The surface this binder covers is a run of exposed strand, a hydrophobic patch beside it and some neighbouring loops. It belongs to a bacterial putative restriction endonuclease domain-containing protein. Every structure and every effect on binding described here is a computed prediction, not a measurement.

The target: MKWQEVIEHPSLQDLPFKIELNEYGKIEMSPASNRHGRLCNKISLIFVESGKEGEIYLRCSIDTRKGVKVADVAWSYPTFFAEYGEMTPLPVAPEICVEILSPSDSEREMAEKIDIYLAKGAQEVWLCDDDGNLRFYAPQGRIESSCIFPNFPRNILKN

The starting minibinder, 92 residues long: GEEKIREVQKELFDEYIELEVAEYLFDYYAYEISETEDDPDMEEELKGFIRQNKRAKRRIERARKNIAEIKAYLKAQGFGEKYKPLISYKKR

Backbone model:
Amino acid sequence: MKWQEVIEHPSLQDLPFKIELNEYGKIEMSPASNRHGRLCNKISLIFVESGKEGEIYLRCSIDTRKGVKVADVAWSYPTFFAEYGEMTPLPVAPEICVEILSPSDSEREMAEKIDIYLAKGAQEVWLCDDDGNLRFYAPQGRIESSCIFPNFPRNILKN
Amino acid sequence: GEEKIREVQKELFDEYIELEVAEYLFDYYAYEISETEDDPDMEEELKGFIRQNKRAKRRIERARKNIAEIKAYLKAQGFGEKYKPLISYKKR
């Protein structure tokens, strides 16, 4: 399938699942808990409260060599948005891509997603665990804090 | 004509997607029911899960009926096709 067909398909609307496409054009569905949604909302609120100019994306679809991947939260500079806007899927990853980990996610699966987003142009990939702890990754590897948001809290549930 | 056959083949494809989704929803809500049915603090949530599970079951039955009718029509026109699963599901 093509991504446009997925987002328009009546049977694929309003599901309790996150939907992606793999490199073979098969639909991949995974459950999305209310906690997952709360963590996404909390991250988005912190982006807003920072006051830094940029755009926030929820369930941001990105065209990659491994299919269409959906970042749970993404953030971009205004210049990124001026060039790519609301293309669906985006042909390039926003500068920050955030994934909320679920209990079913293996370390290998998450390492692969980090590499996919970085290869597609993300400057940072953030992983948020179920306890709200953030890990930050750049092309050189894991970093202690975001270079773009140096004051972003390492745990999003403490405040 | 051939345009009609292509339209009916697309309808069959759409019904298979509907069936796969409805089957995953049925299993998803069956699991949620099993995890909450003995918890008195979850009574309202449980009612919702039961409703959605029953709805998913009706969607399965309707999709299977539609698929059977479409396949019979296509077979009578000389077209037989096997459906390959289009959806993978990551549980948990």

The binder's first helix lies across target L12, L15, P16 and F17, while a short strand near its C-terminus pairs with the backbone of target I27 and M29. All swaps are in the binder. Each variant is made from, and compared with, the parent sequence, meaning the best design so far.

If we introduce E18K and I87R, should we expect the binder to improve? No, expect a large decline. In the parent, E18 on the first helix hydrogen-bonds to target S11, and I87, in the loop before the strand, rests against target I27 and M29. The variant cannot be placed reliably on the target. Putting a charge against two hydrophobic residues is a plausible cost, but either swap could be responsible, and neither is kept.

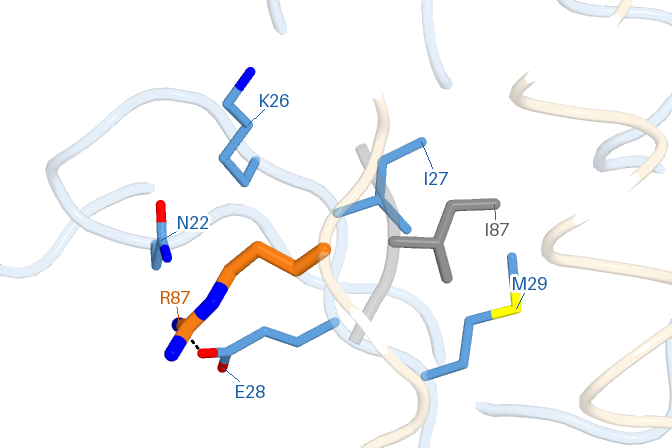
The I87R swap near target I27 and M29, with the old side chain in gray, the new one in orange and target residues in blue. Each close-up shows one of several predicted models, with close polar atoms joined by dashes; a bond that most other predictions lack is treated as absent in the text.

Would Y28K with S88Y help or hurt the interaction with the target? Hurt, and badly, the prediction says. Helix residue Y28 normally covers target P16 and F17, while S88 makes backbone hydrogen bonds to target I27 and M29. No trustworthy arrangement emerges for the variant, so we can only suspect that lysine is a poor substitute for a ring on that patch, or that tyrosine does not suit the strand.

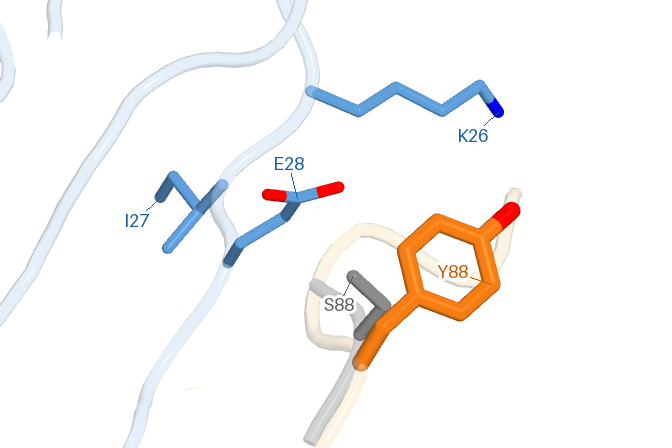
The S88Y swap beside target K26, I27 and E28.

How would you characterise the impact of D14L and S88F on the bound state? It is predicted to be strongly destabilised. A leucine side chain cannot make the hydrogen bond that helix residue D14 offers target H9, and phenylalanine puts a nonpolar ring near the acidic target E28. Either might matter, but the modelled complex is too uncertain to tell us. The starting design remains the parent.

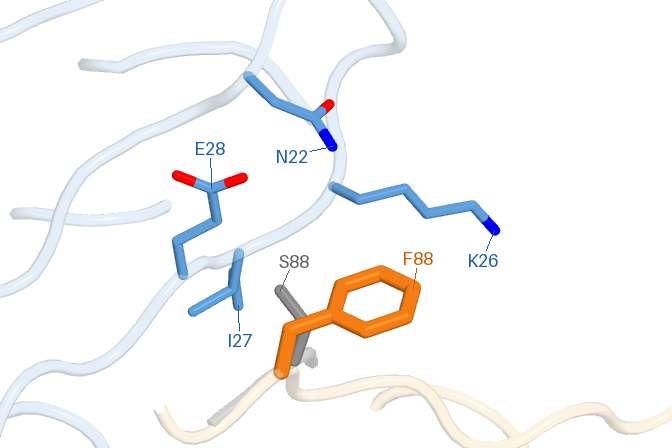
The S88F swap with target N22, K26, I27 and E28.

Should we expect an improvement from P85F, Y89F and K90R together? No, expect a decline. Loop residue P85 only grazes target K26, but on the strand Y89 lies against target F17, M29 and P31, and K90 pairs with the backbone of target M29, touches S30 and forms a salt bridge with E109. The strand swaps are chemically conservative, yet the variant has no dependable bound structure, and we cannot assign the loss to any one change.

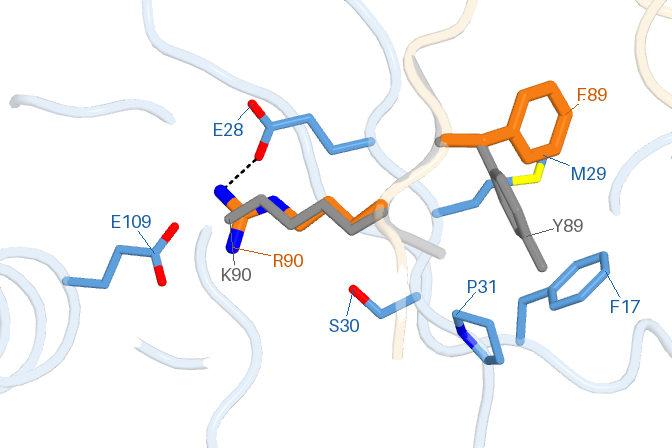
The K90R and Y89F swaps among target F17, M29, P31 and E109.

Would F13Y and I17P help or hurt? They are predicted to hurt a great deal. Both sit in the first helix, where F13 touches target M1 and I17 nestles among target M1, H9 and L12. Proline lacks the backbone amide hydrogen that a helix relies on, which makes it the likelier culprit, although the variant's placement is unreliable and the tyrosine is not tested alone.

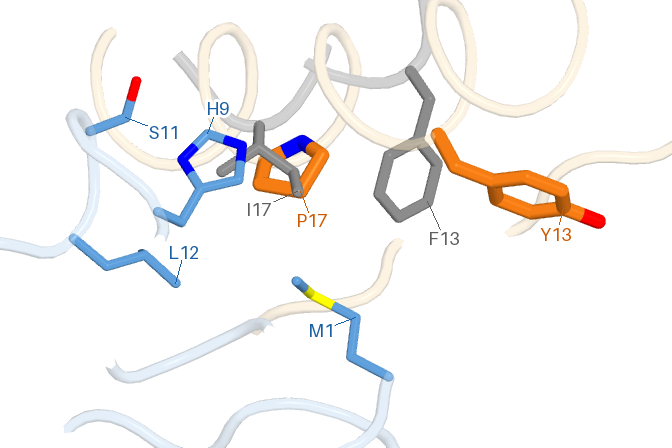
The I17P and F13Y swaps near target M1, H9, S11 and L12.

What do Y16R and S88R do to the bound state? They greatly stabilise it in the prediction, and this variant becomes the parent sequence. Helix position 16 makes no lasting target contact before or after. R88 keeps serine's backbone bonds to target I27 and M29, and now also lies along target E28 and forms a salt bridge with it.

Elsewhere, binder Y28 gains contact with target P31, while I17 loses target M1 and L86 loses its backbone bond to target I27. A long, positive side chain meeting an acid is the natural explanation for the gain, and it is something neither tyrosine nor phenylalanine offers at 88. Still, Y16R may contribute.

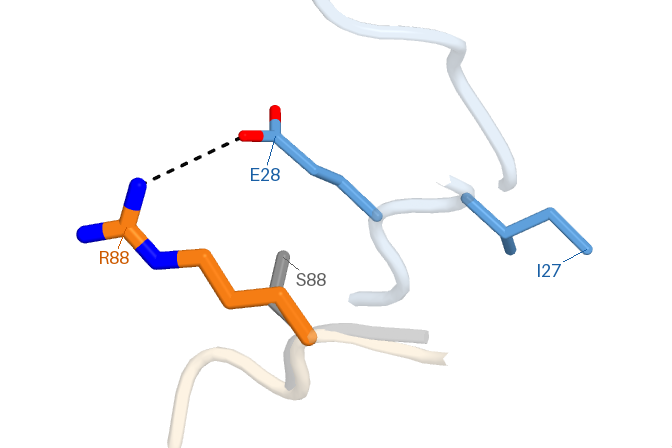
The S88R swap beside target I27 and E28.

If we now introduce Y89L and K90Y, should the binder improve? No, expect a steep decline. L89 touches only target M29, where tyrosine also reaches F17 and P31. In this parent, K90 forms salt bridges with both target D105 and E109. Y90 gives up those and the backbone bond to target M29, and instead hydrogen-bonds to target E28, while binder R88 loses its hold on that acid. The new bond appears to be poor compensation.

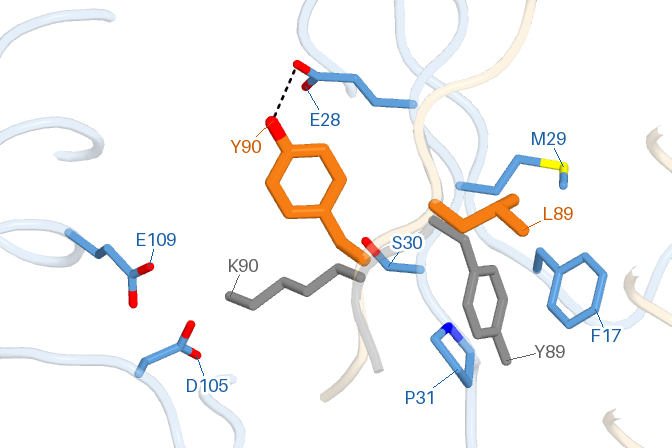
The K90Y and Y89L swaps with target F17, E28, M29, D105 and E109.

Would E2D, E7K and E37K help or hurt the interaction? Neither, really: predicted binding is about the same. Positions 2 and 7 are in the first helix and 37 is in a loop, and none has a persistent target contact in either form. Even charge reversals seem tolerated away from the interface. The parent stays as it is.

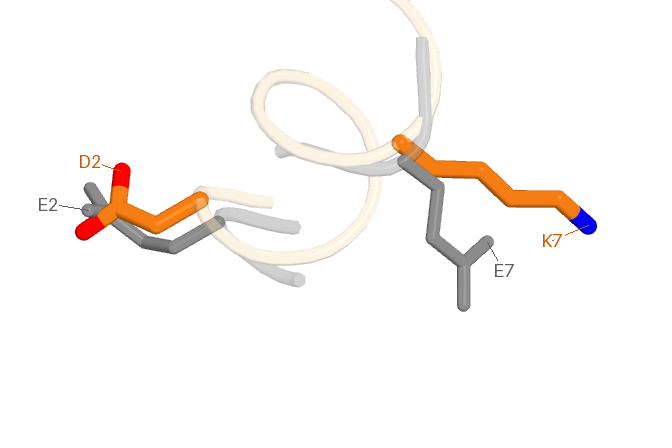
The E2D and E7K swaps, with no target residue close enough to be drawn.

How would you characterise the impact of Y89L paired with K90R? The computed bound state is essentially unaltered, and the swaps are not kept. This time L89 reaches target F17, M29 and P31, as tyrosine does. R90 preserves the backbone bond to target M29 and the salt bridges to D105 and E109, and touches S30. This variant differs from the earlier Y89L one only at position 90, so that steep decline points to tyrosine there, at least alongside L89.

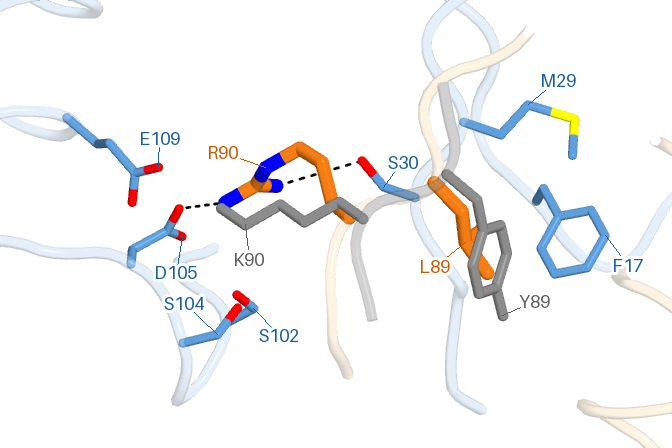
The K90R and Y89L swaps among target F17, M29, S30, D105 and E109.

Should we expect Y24M, P85W and R92V to improve the binder? No, expect it to do worse. On the helix, M24 meets target F17 and M29 just as tyrosine does. In the loops, position 85 still only brushes target K26, and position 92 still leans on target P31. With the same partners throughout, the contacts do not explain the decline.

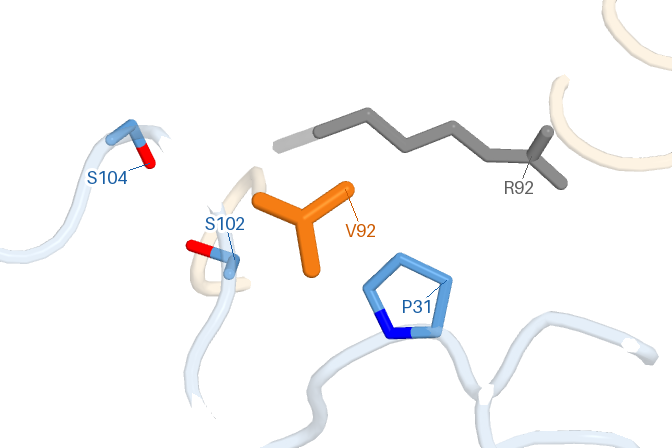
The R92V swap near target P31, S102 and S104.

Would L86E with K90H help or hurt? Hurt, by prediction. Loop residue L86 makes only glancing contact, whereas E86 gains a salt bridge to target K26 and a backbone bond to I27. H90 keeps the backbone bond to target M29 and hydrogen-bonds to E28, but loses the salt bridges to D105 and E109. Binder I17 regains target M1, while Y28 slips off target P31 and R88 fits less closely against target E28. Histidine is mostly neutral, so the missing charge at 90 may outweigh the gains.

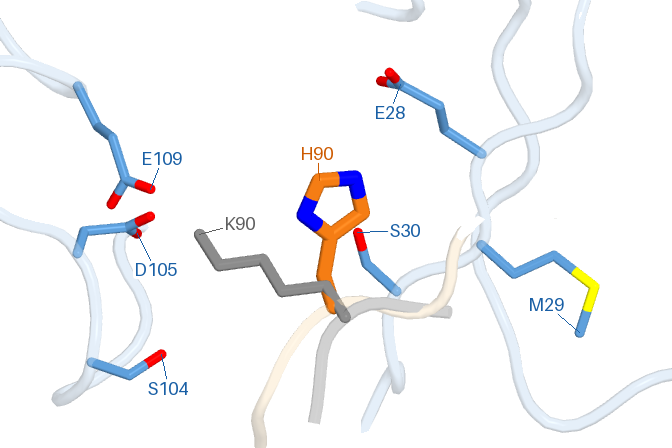
The K90H swap with target E28, M29, S30, D105 and E109.

How does the bound state respond to E18F and L25I, both in the first helix? It is sharply destabilised in the model. F18 cannot make glutamate's hydrogen bond and hardly reaches target S11. I25 keeps target F17 but loses L15 and P16, perhaps because isoleucine branches closer to the backbone than leucine does. Both positions give something up, and their shares cannot be separated.

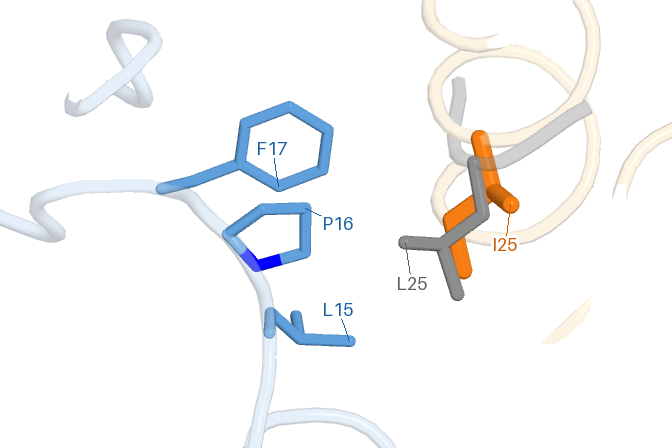
The L25I swap against target L15, P16 and F17.

If we introduce L25F, I87G and K90E, should we expect a gain? No, expect a large loss, with no credible bound structure to inspect. Phenylalanine may crowd the place where L25 meets target L15, P16 and F17. Glycine removes the side chain that covers target I27 and M29, and glutamate at 90 would face the like charges of target D105 and E109. Any of these could be costly.

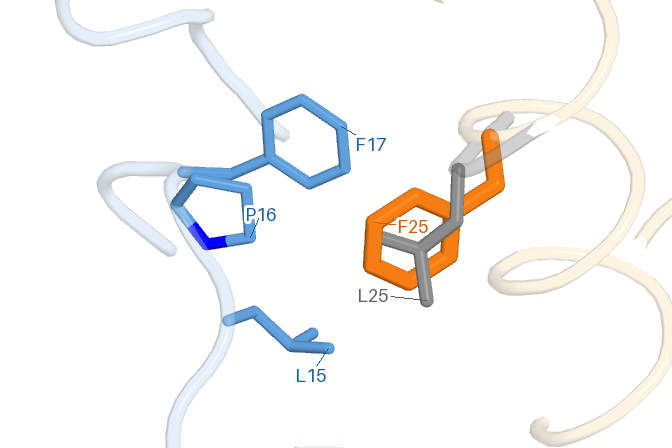
The L25F swap beside target L15, P16 and F17.

Would E23L, I70L and K91P help or hurt the interaction? They are predicted to help, and all three pass into the parent sequence. Position 23 in the first helix and position 70 in the second have no stable target contact either way. Just past the strand, K91 only skims target S104, whereas P91 makes a backbone hydrogen bond to it. Proline's rigidity may hold this loop in a suitable shape, though the helix swaps could also act through the binder's own fold.

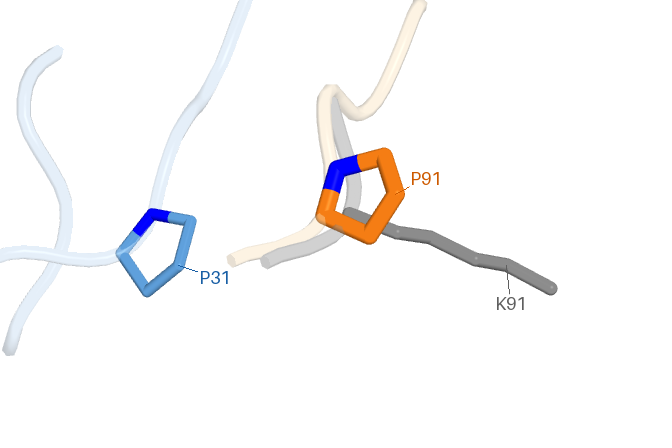
The K91P swap shown with target P31.

How would you characterise the impact of E18D and K90R? The bound state is predicted to be destabilised, so neither is kept. The shorter D18 still touches and hydrogen-bonds to target S11. R90 retains the backbone bond to target M29 and the salt bridge to E109, but loses S104 and D105 and approaches the positive target K113. Arginine reaches both acids in the earlier variant with Y89L, so its fit may depend on its neighbours, now including P91. E18D may also carry some of the cost.

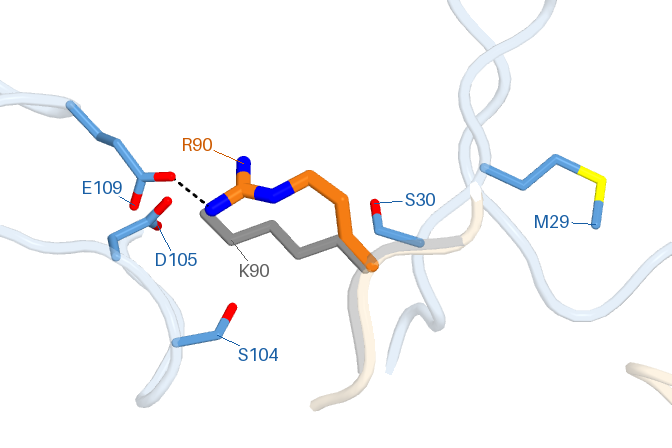
The K90R swap among target M29, S104, D105 and E109.

The best design overall carries Y16R, E23L, I70L, S88R and K91P, and is predicted to bind far better than the start, with a confidently modelled interface.

Its sequence: GEEKIREVQKELFDERIELEVALYLFDYYAYEISETEDDPDMEEELKGFIRQNKRAKRRIERARKNIAELKAYLKAQGFGEKYKPLIRYKPR

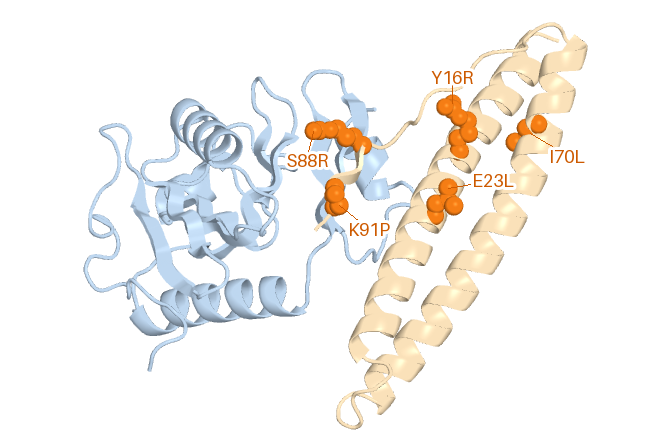
The whole final complex, with the target in pale blue, the binder in pale orange and the side chains that differ from the start as orange spheres.

So what does this target want from a binder? The predictions favor a short strand paired with target I27 and M29, carrying positive side chains toward the nearby acids: arginine at 88 for target E28, and lysine at 90 for target D105 and E109. Hydrophobic residues alternate with them, isoleucine at 87 and tyrosine at 89, where leucine is tolerated alongside R90. Proline follows at 91 in the best design. On the helix, they favor keeping F13, I17, V21, Y24, L25 and Y28 against the target's nonpolar surface, with D14 and E18 hydrogen-bonding to target H9 and S11.

They disfavor variants with a neutral or acidic residue at 90, an aromatic ring at 88, arginine or glycine at 87, proline within the first helix, or a reshaped side chain at 25. Because the swaps come in groups, each of these preferences is an inference, and the best supported is a positive charge at 90 that reaches both target acids.